The target is a DUF86 domain-containing protein.

Target sequence: MIYKKNQIALEDILKFCSKIEIYLKDMSKVDFENNEMVVDAVLRNLELIGEASKRLSNEFINKYLNIPWKKIIGLRNIVIHEYSDVDLDIIWDIVTKNIPETKENIQEIYHEIRNEKK

Starting nanobody, numbered sequentially along the chain: QVQLQESGGGLVQPGGSLRLSCTASESLWRIDVMGWYRQISGKERELVARIDTLFGTTDYSDSVKGRFTITRDNTKNTVYLQMNSLKRGDTAVYYCNADKYLGDYTVDIWGQGTQVTVSS

Predicted starting complex, target first:
Amino acid sequence: MIYKKNQIALEDILKFCSKIEIYLKDMSKVDFENNEMVVDAVLRNLELIGEASKRLSNEFINKYLNIPWKKIIGLRNIVIHEYSDVDLDIIWDIVTKNIPETKENIQEIYHEIRNEKK
Amino acid sequence: QVQLQESGGGLVQPGGSLRLSCTASESLWRIDVMGWYRQISGKERELVARIDTLFGTTDYSDSVKGRFTITRDNTKNTVYLQMNSLKRGDTAVYYCNADKYLGDYTVDIWGQGTQVTVSS
């Protein structure tokens, strides 16, 4: 029950990370900054990653402290900064460096949880 | 454990400038807040400046606001403190600090400190 809710949240996070990777495929930083539709889609998926991460139980978060959960949950606050105030250099670094690393770590956790149930 | 390496301290005349650097042994992605504190001789350590490592929100003590600027370079895992218009009262040991939020608690990491001396 609580583990199933955590598992669904992880599935959502992985989906949103994958969407960002698809949206940015073969795109340079200059291309990204000049494509408002892609910027909007990426920012929305970052917010969704933060919202999904907030659904994780405190027990789960305390079990996997190698992931910066508070930082990731903080992504839900992108809407407060509005697009014109958001530093796209920071966003580009997050989505090209930190999101792929986080996705890989979450995939390992997700695989571990699925194998334990079987 | 995260290690913090400070540099950039030294002797400067009043009105001069210095830039402090603090490099973390870990990505700033895994650190929630970085900043600078100072200890003036005979006094308790006090906040100088801090920066949130997600969106870069800054906070300054009143005594340095307008003169000091904290910035970061995520690619070098480094924060900088640009100190302008230095006064004799700024003489202190300056400590880099990092906070990591780990579930319900915070891990608080300190550098070894670097001496800044403002004297003619």

Every structure and every effect on binding described here was predicted by computation, not measured.

The first variant changed the binder's phenylalanine 55 to leucine in CDR2, where the ring had rested against the target's Ile78 and His81. The mutation made the binder superior to the starting design in predicted binding, and this became the working design. Leucine lay against the target's Asn77 instead. The smaller side chain may have fitted more easily, although the contacts gave no clear reason.

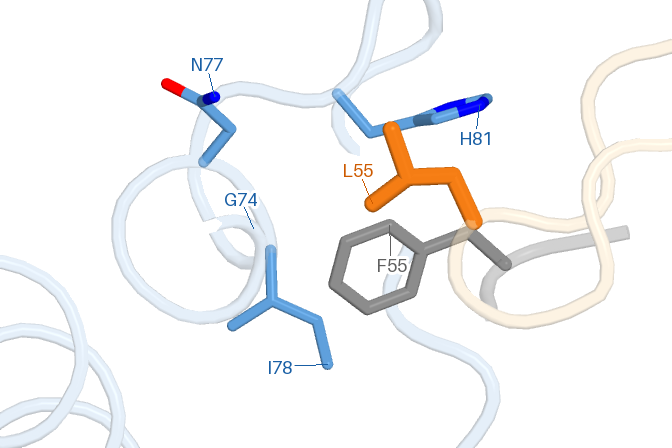
Phenylalanine 55 to leucine near the target's Asn77, Ile78 and His81, with the old side chain gray, the new one orange and target residues blue. Throughout, dashed lines are the polar contacts of just the one model drawn; the text follows the consensus of the predictions, so the two can differ.

Next came threonine 57 to isoleucine, at a CDR2 position with no consistent contact with the target. For this variant, predicted binding deteriorated, and threonine stayed. Isoleucine found no lasting partner either, so the contacts did not explain the loss.

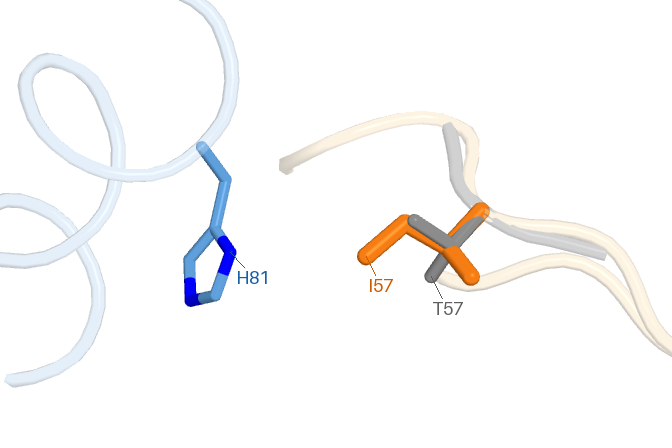
Threonine 57 to isoleucine, shown with the target's His81.

In CDR3, glycine 103 to aspartate altered a residue that only grazed the target's Ile61, Asn62 and Leu65. The mutation was expected to make the nanobody a far looser binder than the working design, and was dropped. The variant had no reliable modelled placement on the target. Glycine takes little room and permits unusual backbone angles, and either property may have mattered here.

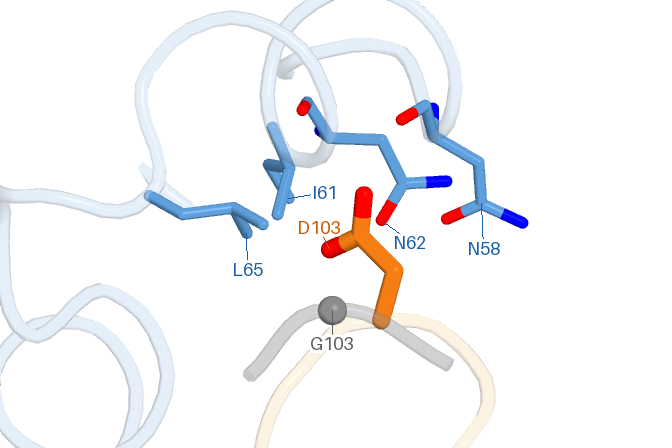
Glycine 103 to aspartate, overlaid on the earlier pose beside the target's Ile61, Asn62 and Leu65.

Leucine 54 to glutamine replaced a CDR2 side chain that nestled against Lys71, Gly74 and Leu75 on a target helix. Predicted affinity fell far below that of the working design, so leucine was kept. No convincing bound arrangement emerged. A glycine leaves a hollow on a helix surface, and this one, flanked by leucine and the carbon chain of lysine, probably suited a polar amide poorly.

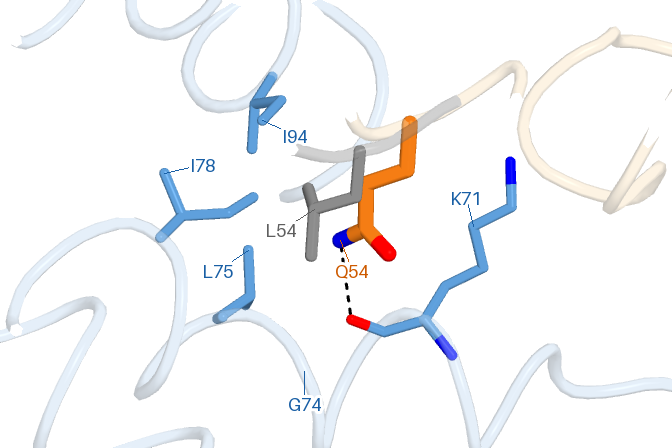
Leucine 54 to glutamine, with the target's Lys71, Gly74 and Leu75.

In CDR1, leucine 28 to phenylalanine changed a residue whose contact was a backbone hydrogen bond to the target's Lys71. The computed verdict was improved binding, and the mutation joined the working design. That bond persisted, and the binder's distant Asp104 gained a backbone hydrogen bond to the target's Asn62. The ring made no contact of its own with the target, so it may have helped indirectly by steadying the loop.

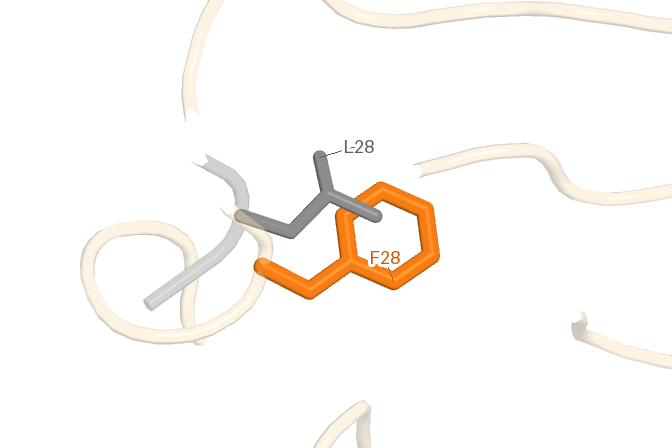
Leucine 28 to phenylalanine, with no target residue close enough to be drawn.

Isoleucine 31 to aspartate involved another CDR1 residue that formed a backbone hydrogen bond with the target's Lys71. In modelled binding, the variant was greatly inferior to the working design and was set aside. It could not be positioned on the target with confidence. Isoleucine's hydrophobic side chain may have supported the loop from within, a role a charged group would fill badly.

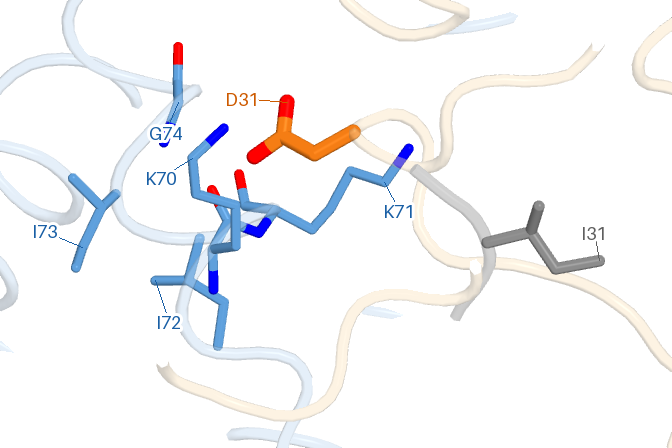
Isoleucine 31 to aspartate, overlaid on the earlier pose near the target's Lys70, Lys71 and Ile72.

Leucine 54 to lysine returned to the CDR2 residue seated against the target's Lys71, Gly74 and Leu75. Predicted binding deteriorated sharply, and leucine again stayed. The variant settled into no dependable pose. Lysine would have brought a positive charge into a largely nonpolar site beside the target's own lysine, which was probably costly.

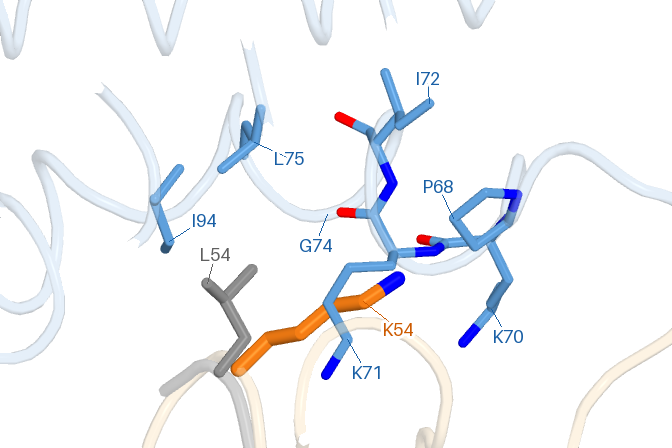
Leucine 54 to lysine, overlaid on the earlier pose among the target's Lys71, Gly74 and Leu75.

Aspartate 104 to serine shortened a CDR3 residue that hydrogen-bonded to the target's Asn62 through both side chain and backbone. The nanobody was predicted to bind neither more tightly nor more loosely, and the working design kept aspartate. Serine preserved only the backbone bond, while the binder's Leu55 lost a contact with the target's His81. The carboxylate apparently added little, perhaps because water competes well for such polar groups.

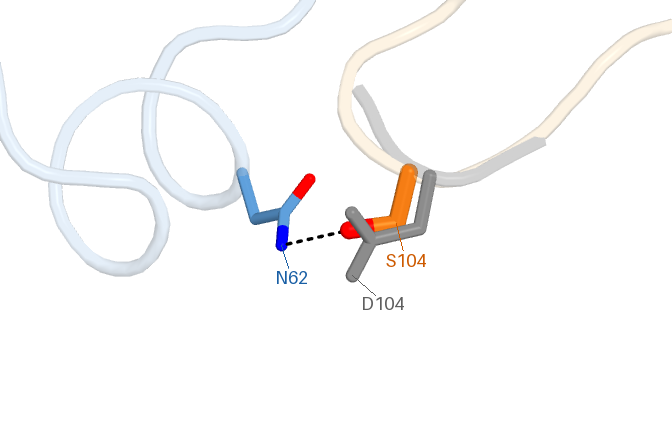
Aspartate 104 to serine, beside the target's Asn62.

Arginine 30 to tyrosine replaced a CDR1 residue that formed a salt bridge with the target's Glu101 and a hydrogen bond to the backbone of its Asn66. Computed affinity rose above that of the working design, and the mutation was carried forward. Tyrosine lay against the target's Pro68 and hydrogen-bonded to Glu101. Aromatic rings pair well with proline, so a firmer side chain offering both nonpolar contact and a hydroxyl plausibly outweighed the lost salt bridge.

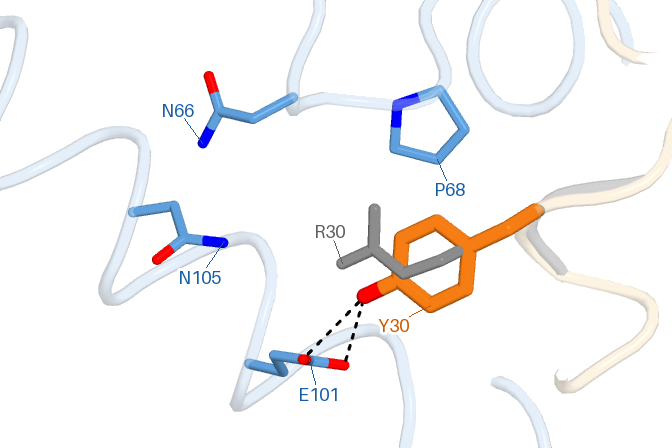
Arginine 30 to tyrosine, with the target's Asn66, Pro68 and Glu101.

Phenylalanine 28 to histidine exchanged the ring on a CDR1 residue linked by its backbone to the target's Lys71. The predicted verdict was much worse binding, so phenylalanine remained. No trustworthy complex was obtained. Since leucine had been workable here and histidine was not, hydrophobic character seemed to matter more than simply having a ring.

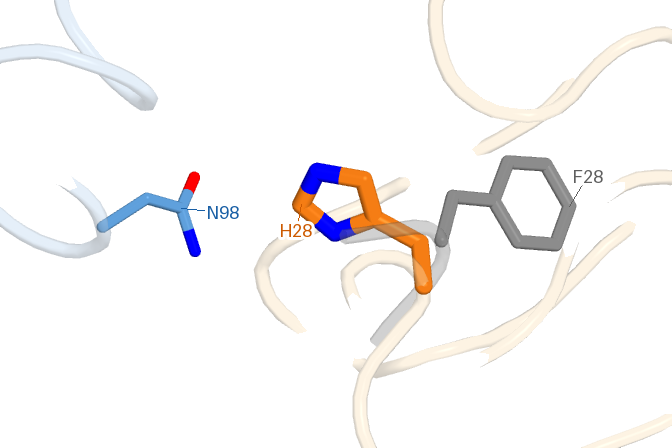
Phenylalanine 28 to histidine, shown with the target's Asn98.

Next door, tryptophan 29 to methionine removed an indole that pressed against the target's Pro68, Lys71, Ile72, Ile94 and Asn98 and hydrogen-bonded to Thr102. In expected binding, this variant was far inferior to the working design and was discarded. Its position on the target was left uncertain. Methionine is hydrophobic but slender and flexible, and probably could replace neither the broad flat surface nor the hydrogen-bond donor.

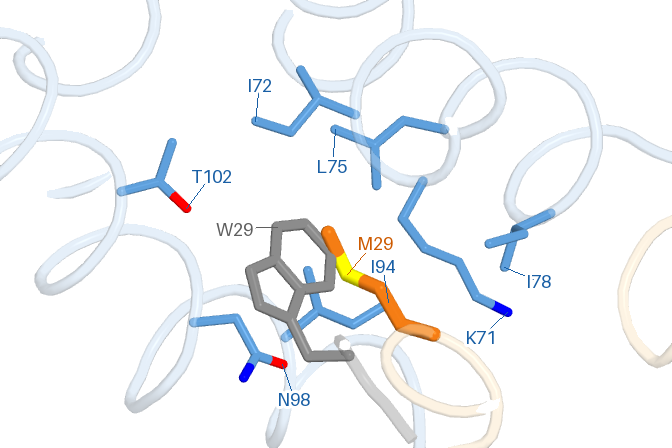
Tryptophan 29 to methionine, among the target's Lys71, Ile72, Ile94, Asn98 and Thr102.

Isoleucine 31 to leucine moved a methyl branch on a CDR1 residue whose backbone bonded to the target's Lys71. Modelled binding deteriorated, though less than with aspartate, and isoleucine was retained. The backbone bond survived, so the contacts did not account for the decline. The loop may have depended on isoleucine's particular shape as well as its hydrophobicity.

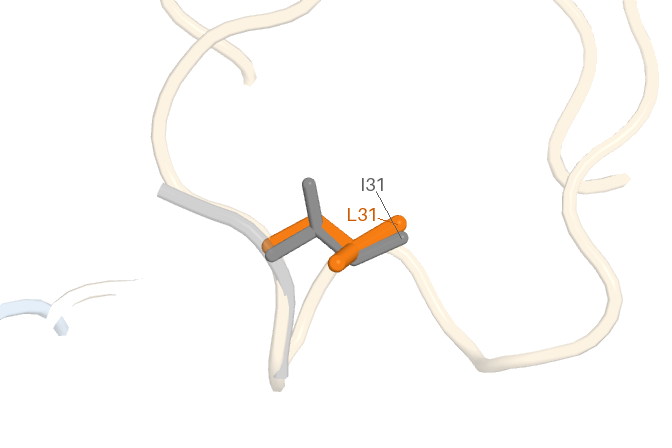
Isoleucine 31 to leucine, with no target residue near enough to appear.

Glycine 103 to leucine added a nonpolar side chain where CDR3 had skimmed the target's Ile61, Asn62 and Leu65. The result was a looser predicted binder than the working design, which kept glycine. Leucine reached the target's Asn58, but the binder's Asp104 lost its hydrogen bonds to Asn62. Making room for the side chain probably displaced the loop.

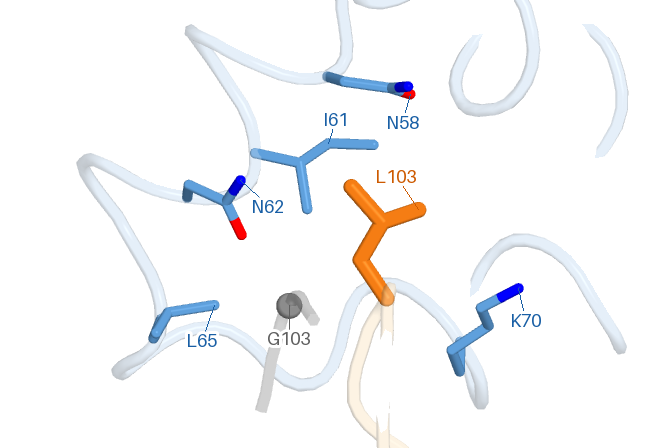
Glycine 103 to leucine, near the target's Asn58, Ile61, Asn62 and Leu65.

Leucine 54 to valine shortened the CDR2 side chain that met the target's Lys71, Gly74 and Leu75. Predicted affinity stood well below that of the working design, and the variant was not kept. Valine touched Lys71 and Ile78 but no longer Gly74 or Leu75. Hydrophobicity alone was apparently insufficient, and filling the hollow seemed to take leucine's reach.

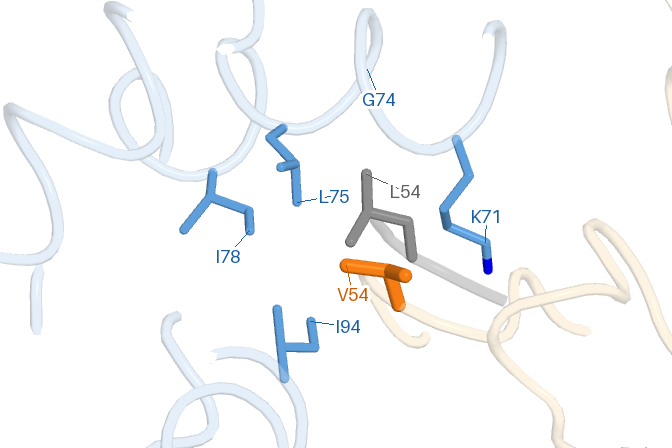
Leucine 54 to valine, with the target's Lys71, Gly74, Leu75 and Ile78.

Glycine 103 to tyrosine placed an aromatic ring at the CDR3 position that lightly brushed the target's Ile61, Asn62 and Leu65. The computed verdict was greatly worsened binding, and glycine stayed. Tyrosine leaned on the target's Asn58 and Asn62 and hydrogen-bonded to Asn58, while the binder's Asp104 again lost its bonds to Asn62. Charged, aliphatic and aromatic replacements had all done worse, suggesting that the loop needed glycine's small size or flexibility.

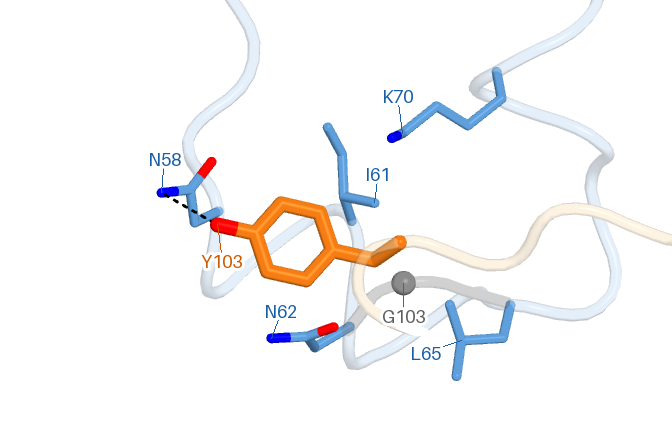
Glycine 103 to tyrosine, near the target's Asn58, Ile61, Asn62 and Leu65.

Tyrosine 101 to phenylalanine removed the hydroxyl from a CDR3 ring lying against the target's Lys70. In predicted binding, the variant was on par with the working design, which kept tyrosine. Phenylalanine made the same contact, suggesting that the ring did the work and the hydroxyl was dispensable.

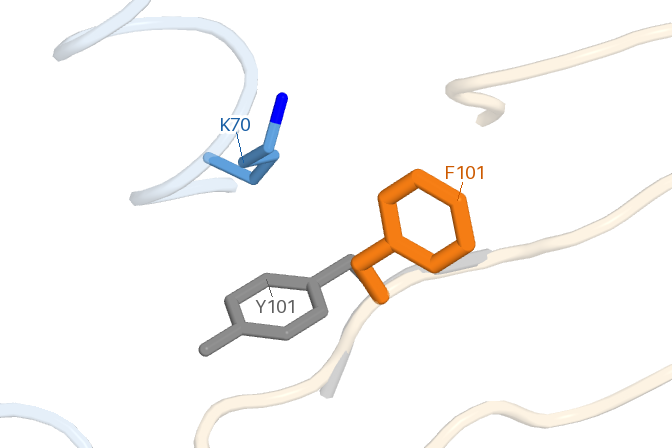
Tyrosine 101 to phenylalanine, beside the target's Lys70.

Phenylalanine 28 to glutamate put a negative charge on a CDR1 residue whose backbone bonded to the target's Lys71. Expected binding deteriorated severely, and the mutation was rejected. No well-defined bound pose was found. As with histidine, a polar side chain may have deprived the loop of hydrophobic support, which the nearby target lysine did not make up for.

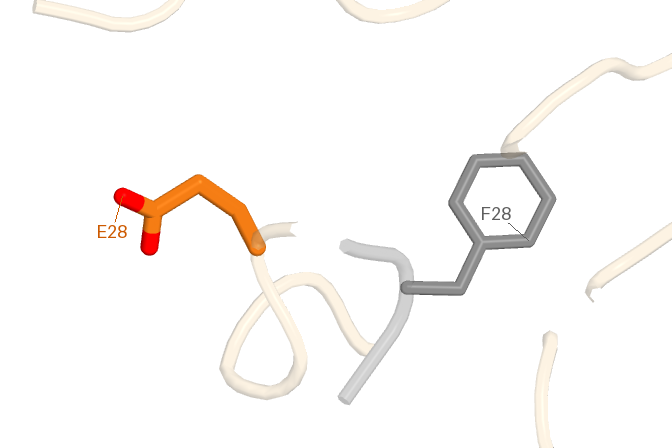
Phenylalanine 28 to glutamate, overlaid on the earlier pose, with no target residue close enough to be drawn.

Leucine 55 to phenylalanine restored the original residue where leucine rested against the target's Asn77. The nanobody was modelled as neither a tighter nor a looser binder, so leucine stayed. The ring contacted the target's Asn77, Ile78 and His81, a wider footprint that brought no clear benefit. Leucine's earlier advantage was therefore not reproduced, perhaps because CDR1 had changed in the meantime.

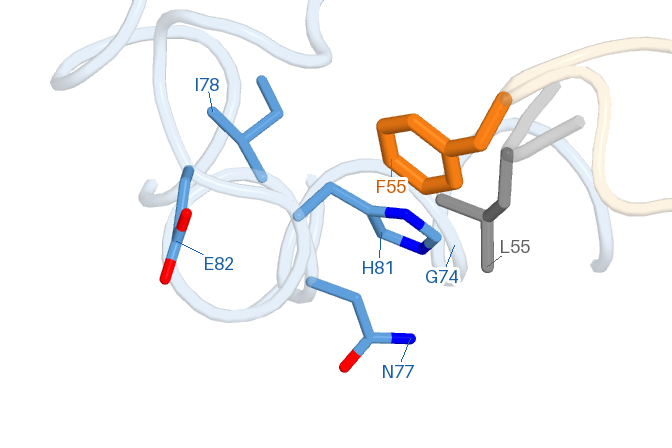
Leucine 55 to phenylalanine, with the target's Asn77, Ile78 and His81.

Leucine 54 to aspartate introduced a carboxylate at the CDR2 contact with the target's Lys71, Gly74 and Leu75. Computed affinity lay far below that of the working design, and leucine was retained. The variant could not be placed reliably. Despite the neighboring lysine, a short charged group probably filled the hollow poorly and was costly to strip of water.

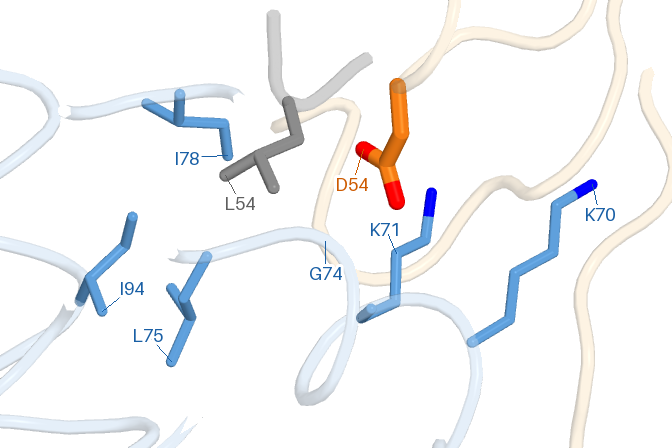
Leucine 54 to aspartate, with the target's Lys70, Lys71, Gly74 and Leu75.

The best design overall combined phenylalanine 55 to leucine, leucine 28 to phenylalanine and arginine 30 to tyrosine. It was predicted to bind far better than the starting nanobody, with a confidently modelled interface.

Final sequence: QVQLQESGGGLVQPGGSLRLSCTASESFWYIDVMGWYRQISGKERELVARIDTLLGTTDYSDSVKGRFTITRDNTKNTVYLQMNSLKRGDTAVYYCNADKYLGDYTVDIWGQGTQVTVSS

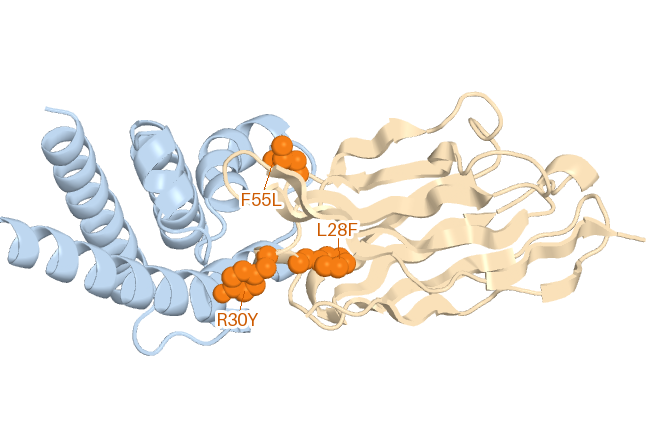
The final complex, with the target pale blue, the binder pale orange and the side chains that differ from the start as orange spheres.

The predictions favored a binder built around the target's Lys71, which hydrogen-bonded with the binder's Thr53 and the backbone of Phe28 and Ile31. On either side, they favored closely fitting hydrophobic residues: the binder's Trp29 against the target's Pro68, Ile72 and Ile94, and its Leu54 over the target's Gly74 and Leu75. At binder position 30, tyrosine was preferred to arginine, probably because it engaged both Pro68 and Glu101 of the target.

Binder residues with little side-chain contact mattered too, with phenylalanine preferred at 28, isoleucine at 31, threonine at 57 and glycine at 103. There was more freedom at 55 (leucine or phenylalanine), 101 (tyrosine or phenylalanine) and 104 (aspartate or serine). The predictions argued against polar or charged residues at 28, 31 and 54, smaller side chains at 29 and 54, and added bulk at 103, even when it brought new contacts.